Mutating a nanobody against a bacterial DUF2799 protein

The nanobody covered a largely helical surface of its target, a bacterial DUF2799 domain-containing protein. The site mixed hydrophobic side chains with polar and acidic ones, and extended onto neighbouring loops. Every structure and binding change described here came from a computational model, and none was observed in an experiment.

Target sequence: MRKQKHSIVMGLSLIAFCGIAHAGDWQNSWSSEKGSAAQRCAKTFDNYQLQAVCMDNEKDGYHTMQGNFGLPISVAAKAKSRCARTFDQFQLQAVCMQNEKDGYDKMQNY

Starting nanobody: QVQLVETGGGLVQAGGSLRLSCVASGGISNIYFMGWFRQAPGKERDFVAGIFWFKGGPYYQDSVKGRFTISRDNAKNTVYLQMNSLKPEDTAVYYCKAVILDPELPGRTYDVWGRGTLVTVSS

Folding the sequences together gives this model.
Amino acid sequence: MRKQKHSIVMGLSLIAFCGIAHAGDWQNSWSSEKGSAAQRCAKTFDNYQLQAVCMDNEKDGYHTMQGNFGLPISVAAKAKSRCARTFDQFQLQAVCMQNEKDGYDKMQNY
Amino acid sequence: QVQLVETGGGLVQAGGSLRLSCVASGGISNIYFMGWFRQAPGKERDFVAGIFWFKGGPYYQDSVKGRFTISRDNAKNTVYLQMNSLKPEDTAVYYCKAVILDPELPGRTYDVWGRGTLVTVSS
């Protein structure tokens, strides 16, 4: 009764991509990113109230990621790349960036 | 492995108060969310109150706003649920849930549930 065929891997590869939420990419528009953010929130929380809170946090994180956190532009760009590789969620990328800013400031004062 | 232990449940008269505690142990630096859910007999498990660990602000189901207060102790990786003005419809098993960030796979999370603590509110 194995309905799974070897060809499902080949014939369903595009469907698998469509069904998988990707990491938040702060360089894209919010309109292009909000669908994947919603998928991440829905995988994390099964009730709509928490999904909505999760999405509010993602939207706030996305907009925070548009700034440079008070860092020089090249420093911010490198830190954003590291934070985006570390966390899929925009909220956590923004937290990661605040920590990078705090660390950068501390290193400037040694 | 993260483990959750709930305490503080019991029997209380309507109008009374209880304080629930949930202590997380293990991979504690990776907590994304901690909160409380409840399940009354014959019903689905329903959200009560929660905290996104890095965002802070508490969130409540509408039916408990103004009566329940969630708080946390960052040093102890603990969340508390202060339940005031309890009603018979608050009777349920209360479960603590944590959503944990996987330290090895960026962006991956997994759920941990406590065993639950029974709250009975008599009329």

Residues are numbered sequentially along each chain, without an antibody numbering scheme. At the start, the binder's Tyr32 and Phe33 in CDR1 and Phe52 in CDR2 gathered around the target's Phe45. Phe54 and Lys55 extended the CDR2 contact, the framework met the target's Gln49 and Leu50, and CDR3 reached its Thr44, Thr86, Gln89 and Leu92. Each candidate was compared with the parent sequence, meaning the best design up to that point.

The first candidate, Y32W+F52H, was expected to reduce affinity. The binder's Tyr32 had rested against the target's Phe45 and Leu92 and hydrogen-bonded to Gln91, while Phe52 had met Phe45 and Val53. The candidate could not be placed reliably, so whether the bulkier tryptophan or the more polar histidine mattered more stayed open.

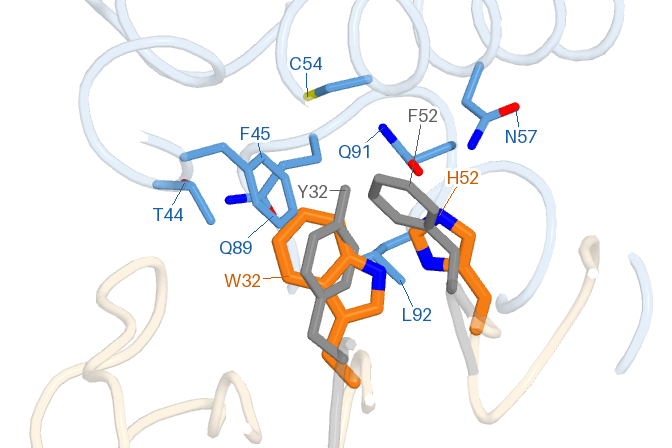
Y32W+F52H near the target's Phe45, Gln91 and Leu92, with old side chains gray, new ones orange and target residues blue. Throughout, dashed lines are the polar contacts of just the one model drawn; the text follows the consensus of the predictions, so the two can differ.

With F33Y+K55R, predicted binding was essentially unchanged. Tyrosine kept the ring contacts that the binder's Phe33 had made with the target's Phe45 and Leu50. Arg55 lay along the target's Asn57 and Gln91, without the salt bridge to Asp60 that lysine had formed. Neither mutation was kept.

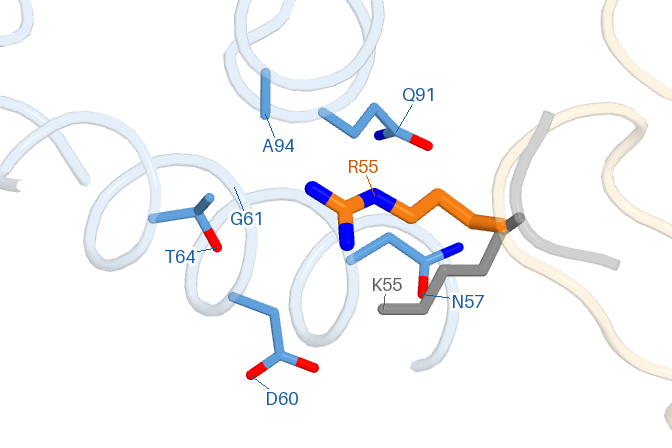
K55R beside the target's Asn57, Asp60 and Gln91.

F33Q scored below the parent sequence. It replaced the ring lying against the target's Phe45 and Leu50 with a flexible polar amide, and no dependable complex emerged. Since tyrosine had been tolerated, this hydrophobic patch probably favored an aromatic face.

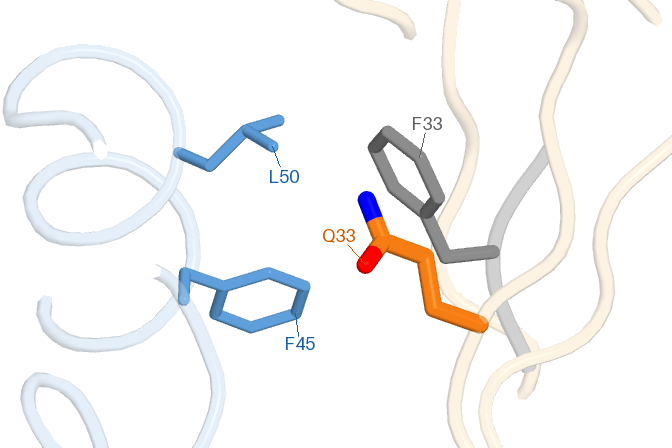
F33Q next to the target's Phe45 and Leu50.

For W53A, in CDR2, the predicted effect was positive. Neither tryptophan nor alanine made steady contact with the target, but the neighbours shifted. The binder's Phe52 gained the target's Leu50, Phe54 left Leu92 and formed a backbone hydrogen bond to Asn57, and Tyr32 traded Phe45 for packing against Gln91. Removing a bulky side chain may have let the loop settle differently. Ala53 was carried forward.

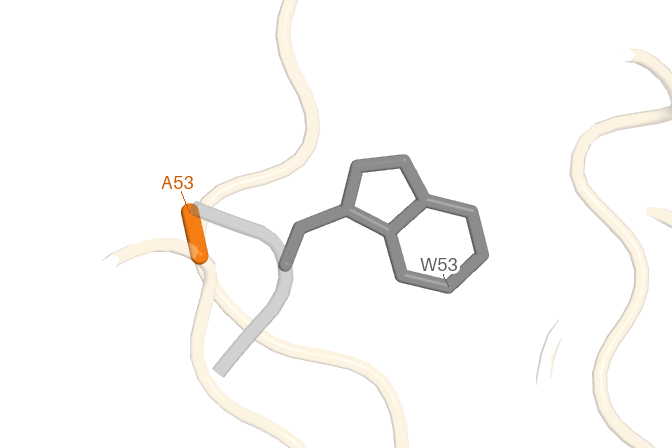
W53A, with no target residue close enough to be drawn.

F52Y reduced predicted binding sharply. The binder's Phe52 had been nestled among the target's Phe45, Leu50, Val53 and Cys54, and the tyrosine version had no trustworthy placement. Only a hydroxyl was added, which suggests that this nonpolar pocket lacked either room or a hydrogen-bonding partner for it.

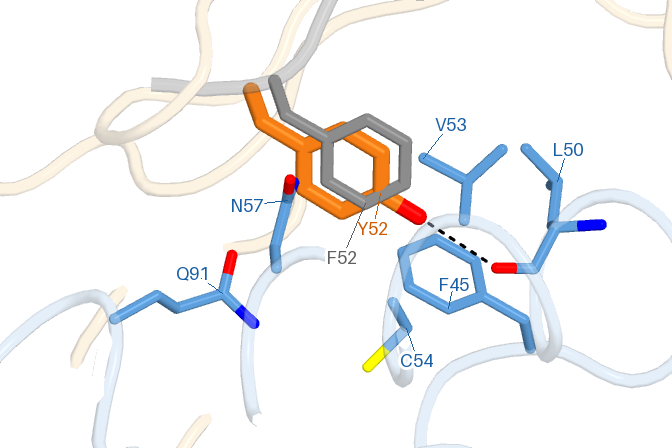
F52Y among the target's Phe45, Leu50, Val53 and Cys54.

F54Y+R108H outperformed the parent sequence by a wide margin in silico. The binder's Tyr54 still lay over the target's Asn57, Asp60, Gly61 and Gln91, and now hydrogen-bonded to Asp60 and the backbone of Gly61. In CDR3, His108 only grazed the target's Lys43, where arginine had made no steady contact. A hydroxyl with polar partners in reach was the likelier explanation, though the mutations were not tested apart. Both entered the parent sequence.

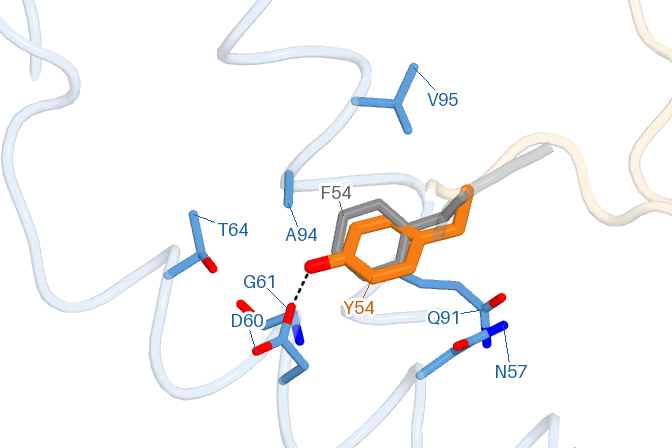
F54Y by the target's Asn57, Asp60, Gly61 and Gln91.

Y32F+Y54Q was expected to reduce affinity greatly. It removed the hydroxyl from the binder's Tyr32, which had hydrogen-bonded to the target's Gln91, and the ring that Tyr54 had laid over Asp60 and Gly61. Glutamine can form hydrogen bonds but offers less surface and reach. With no reliable complex to inspect, the cause remained uncertain.

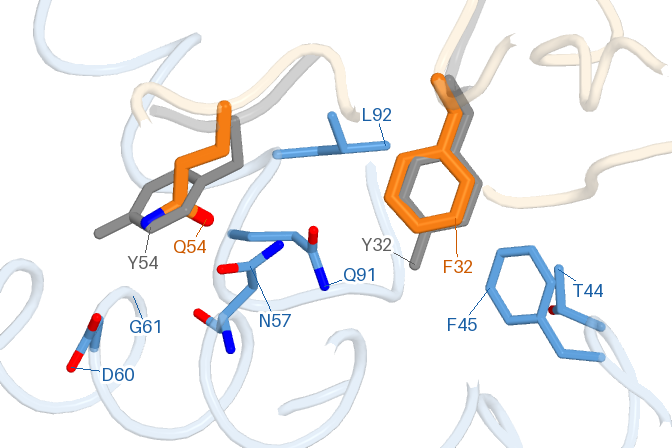
Y32F+Y54Q near the target's Phe45, Asp60, Gly61 and Gln91.

Y32F+Y54R also scored far below the parent sequence. Arginine could in principle have paired with the target's Asp60, as tyrosine had through its hydroxyl, but the binder again found no convincing position. Because both candidates contained Y32F, neither isolated the cost of losing Tyr54.

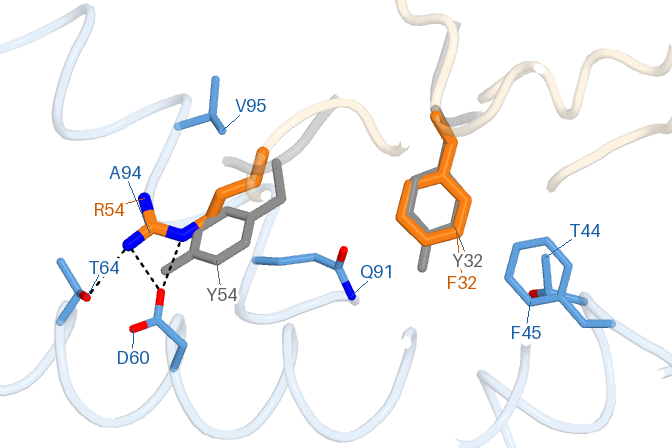
Y32F+Y54R near the target's Phe45, Asp60, Thr64 and Gln91.

The predicted effect of A53Y+G107L was strongly negative. The binder's Tyr53 only brushed the target's Val95, and Tyr32 lost Phe45. In CDR3, Gly107 had skimmed the target's Thr86, Asp88 and Gln89, whereas leucine leaned on Lys43 and made a backbone hydrogen bond to Asp88. Restoring bulk at position 53 may have undone the benefit of alanine, and losing glycine may have constrained CDR3.

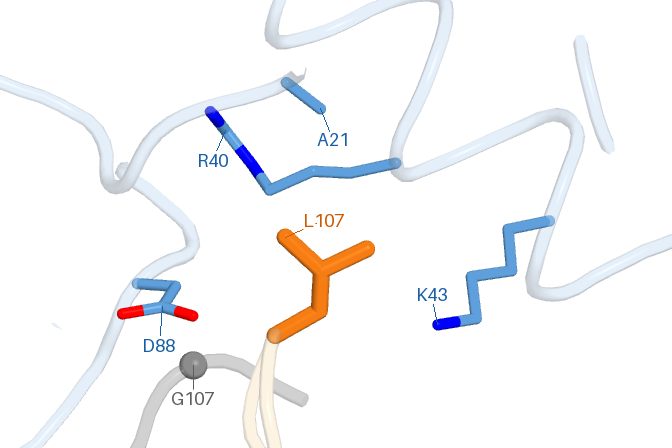
G107L with the target's Arg40, Lys43 and Asp88, the old binder overlaid on the new pose.

Y59R+G107V fell well short of the parent sequence in silico. In CDR2, Arg59 kept the contact that tyrosine had made with the target's Val53, and Val107 pressed against the target's Asp88. The contacts did not explain so large a drop, although each mutation matched a charged side chain with a nonpolar one.

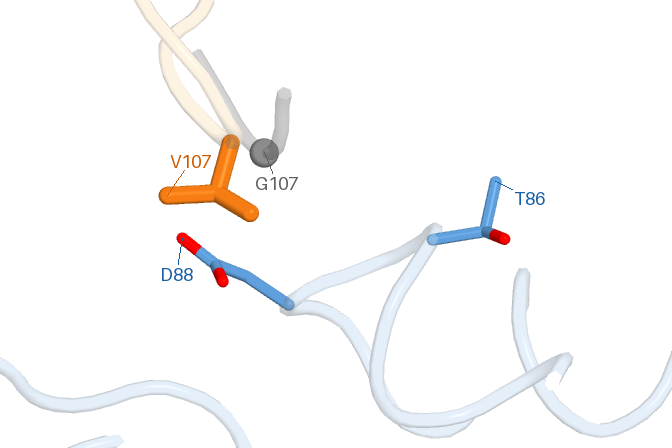
G107V beside the target's Thr86 and Asp88.

I31S+K55R improved predicted binding. Position 31, in CDR1, made no steady contact before or after. The binder's Arg55 kept the salt bridge to the target's Asp60 and added a hydrogen bond to Thr64, while Gly107 gained a backbone-to-backbone bond with the target's Thr86. K55R had been part of a neutral candidate earlier, so its value may have depended on the altered CDR2, or Ser31 may have contributed. Both mutations were retained.

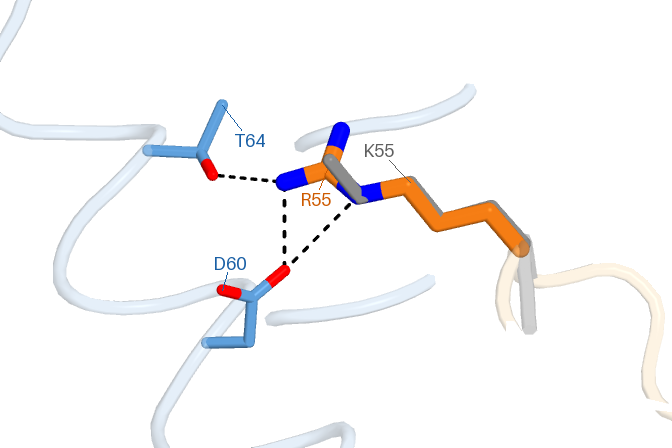
K55R with the target's Asp60 and Thr64.

For R55F+D111E, a large loss of affinity was predicted. The binder's Phe55 lay against the target's Asn57 and Gln91 but could not replace arginine's bonds to Asp60 and Thr64. In CDR3, Glu111 lost aspartate's faint contact with the target's Thr44, and Tyr32 and Phe52 also gave up some packing. Losing the polar bonds plausibly contributed, but could not be separated from these other changes.

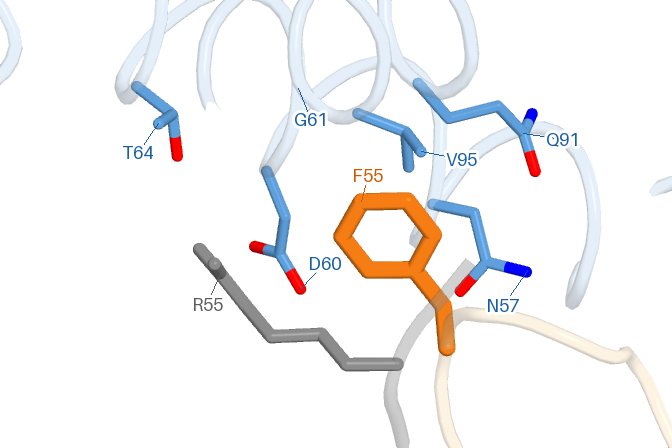
R55F near the target's Asn57, Asp60, Thr64 and Gln91.

F52W+T109V underperformed badly in silico. The binder's Trp52 still met the target's Phe45, Val53 and Cys54 but no longer Leu50. In CDR3, Val109 stayed, like threonine, at the fringe of the target's Thr44 and Gln89. The larger ring may have fitted the pocket poorly, although valine also removed a hydroxyl near polar residues.

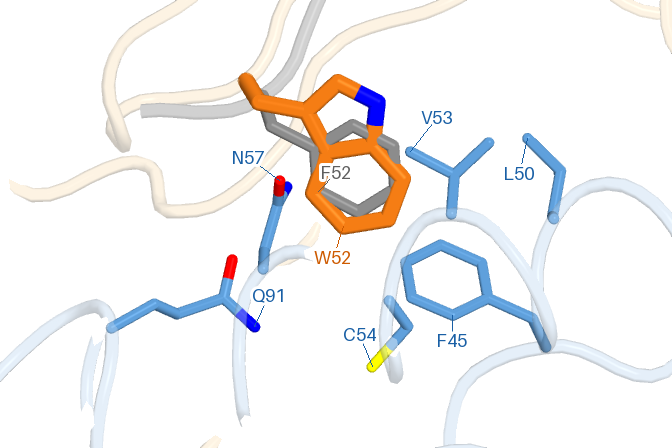
F52W among the target's Phe45, Leu50, Val53 and Cys54.

Predicted binding was much reduced by F52V+R55N+Y59M+G107H. These mutations shrank the binder's ring in the Phe45 pocket, removed the charge facing the target's Asp60, replaced the tyrosine on its Val53, and added bulk where glycine had bonded to its Thr86. The complex could not be modelled with confidence, and no single mutation could be blamed.

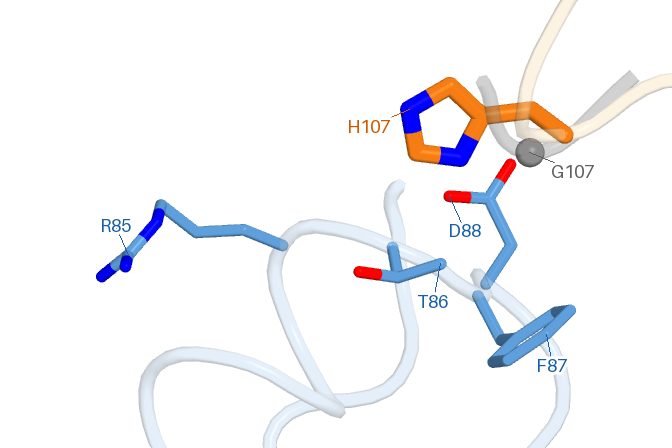
G107H by the target's Arg85, Thr86, Phe87 and Asp88.

F33I+L101I likewise scored far below the parent sequence. The binder's Phe33 had covered the target's Phe45 and Leu50, and Leu101 in CDR3 had touched its Phe87. No reliable arrangement was found for the mutant. Both replacements were hydrophobic, so shape may have been the issue, consistent with a preference for a ring at position 33.

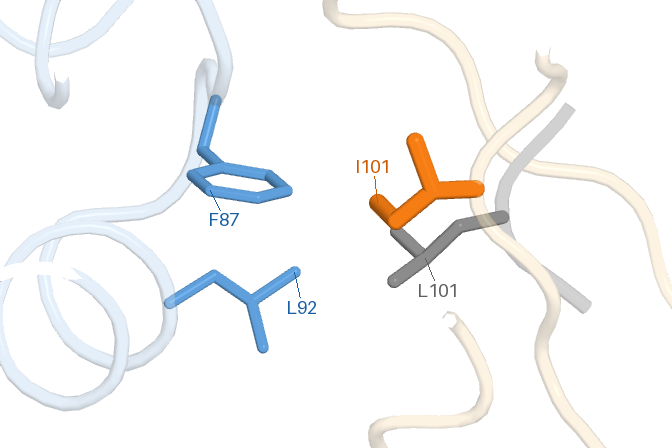
L101I near the target's Phe87 and Leu92.

Y32L+P58T+L101P+H108G was expected to enhance affinity. The binder's Leu32 kept contact with the target's Phe45, Gln91 and Leu92 without tyrosine's hydrogen bond, so that bond was dispensable in this setting. Pro101 met the target's Leu92 where leucine had met Phe87, and the binder's Asn30 took up Phe87. Gly108 skimmed the target's Asp88 and Gln89, while position 58 stayed out of steady contact. Tyr54 also gained a hydrogen bond to the target's Thr64, though Gly107 lost its bond to Thr86. The credit could not be divided, and all four mutations joined the parent sequence.

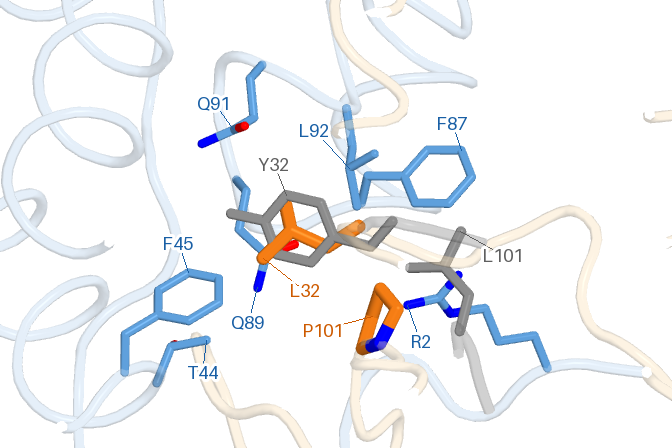
Y32L and L101P around the target's Phe45, Phe87, Gln91 and Leu92.

F52I+L105Y had a strongly negative predicted effect. The binder's Phe52 had sat firmly against the target's Phe45, Leu50 and Val53, whereas isoleucine made only glancing contacts, and Tyr54 lost the target's Ala94 and Val95. In CDR3, Tyr105 remained peripheral near the target's Asp88, much as leucine had been. An underfilled pocket seemed the more likely cause.

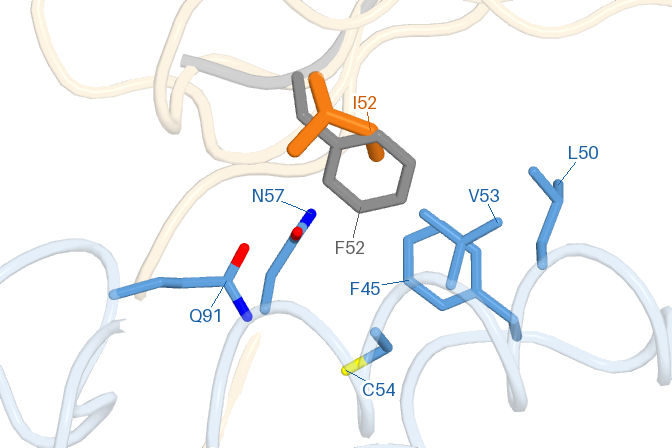
F52I near the target's Phe45, Leu50 and Val53.

P106R left predicted binding about where it was. In CDR3, proline had only brushed the target. Arginine formed a salt bridge with the target's Asp88, hydrogen-bonded to the Ala84 backbone and lay along Arg85, while the binder's Leu32 lost Gln91. Exposed polar contacts often gain little over contact with water, which may explain the tie. The mutation was not kept.

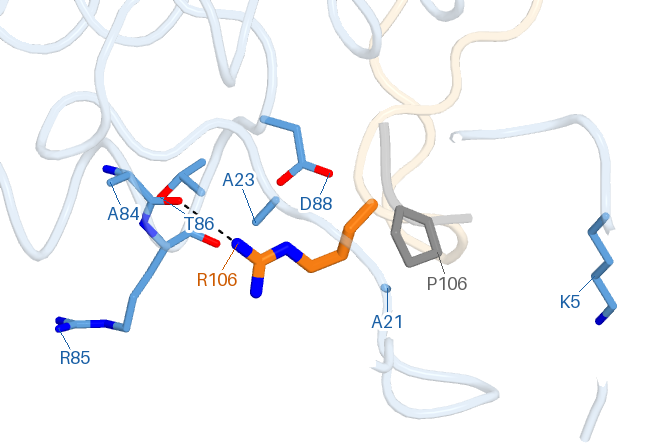
P106R by the target's Ala84, Arg85 and Asp88.

The best design overall was the Y32L+P58T+L101P+H108G candidate, which scored far above the start and had a confidently modelled interface. Relative to the starting nanobody, it carried I31S+Y32L+W53A+F54Y+K55R+P58T+L101P+R108G.

Final nanobody: QVQLVETGGGLVQAGGSLRLSCVASGGISNSLFMGWFRQAPGKERDFVAGIFAYRGGTYYQDSVKGRFTISRDNAKNTVYLQMNSLKPEDTAVYYCKAVIPDPELPGGTYDVWGRGTLVTVSS

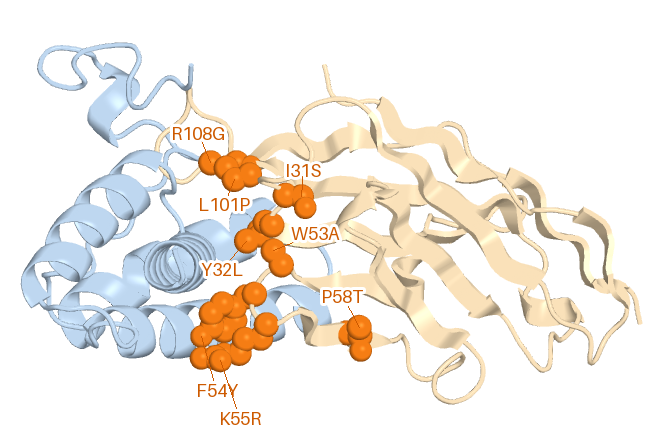
The final complex, with the target pale blue, the binder pale orange and side chains that differ from the start as orange spheres.

The predictions favored a binder that covered the target's hydrophobic Phe45, Leu50 and Val53 with closely fitting rings. Every candidate that replaced the binder's Phe52 scored lower, and an added hydroxyl alone was enough. Position 33 accepted phenylalanine or tyrosine. Beside them, Leu32 and Pro101 covered the target's Leu92, while Tyr59 and the framework's Phe47 and Tyr60 held the side formed by its Gln49, Leu50 and Val53.

At the target's Asp60, Gly61 and Thr64, the predictions favored hydrogen-bond donors and a positive charge, supplied by the binder's Tyr54 and Arg55. They also favored a small residue at position 53. Glycine at 107, whose backbone ended up bonded to the target's Asp88, looked safest left alone, though it was never mutated by itself. The changes to avoid, on this computed evidence, were resizing or adding polarity at position 52, removing the ring at 33, and stripping the polar groups that faced Asp60.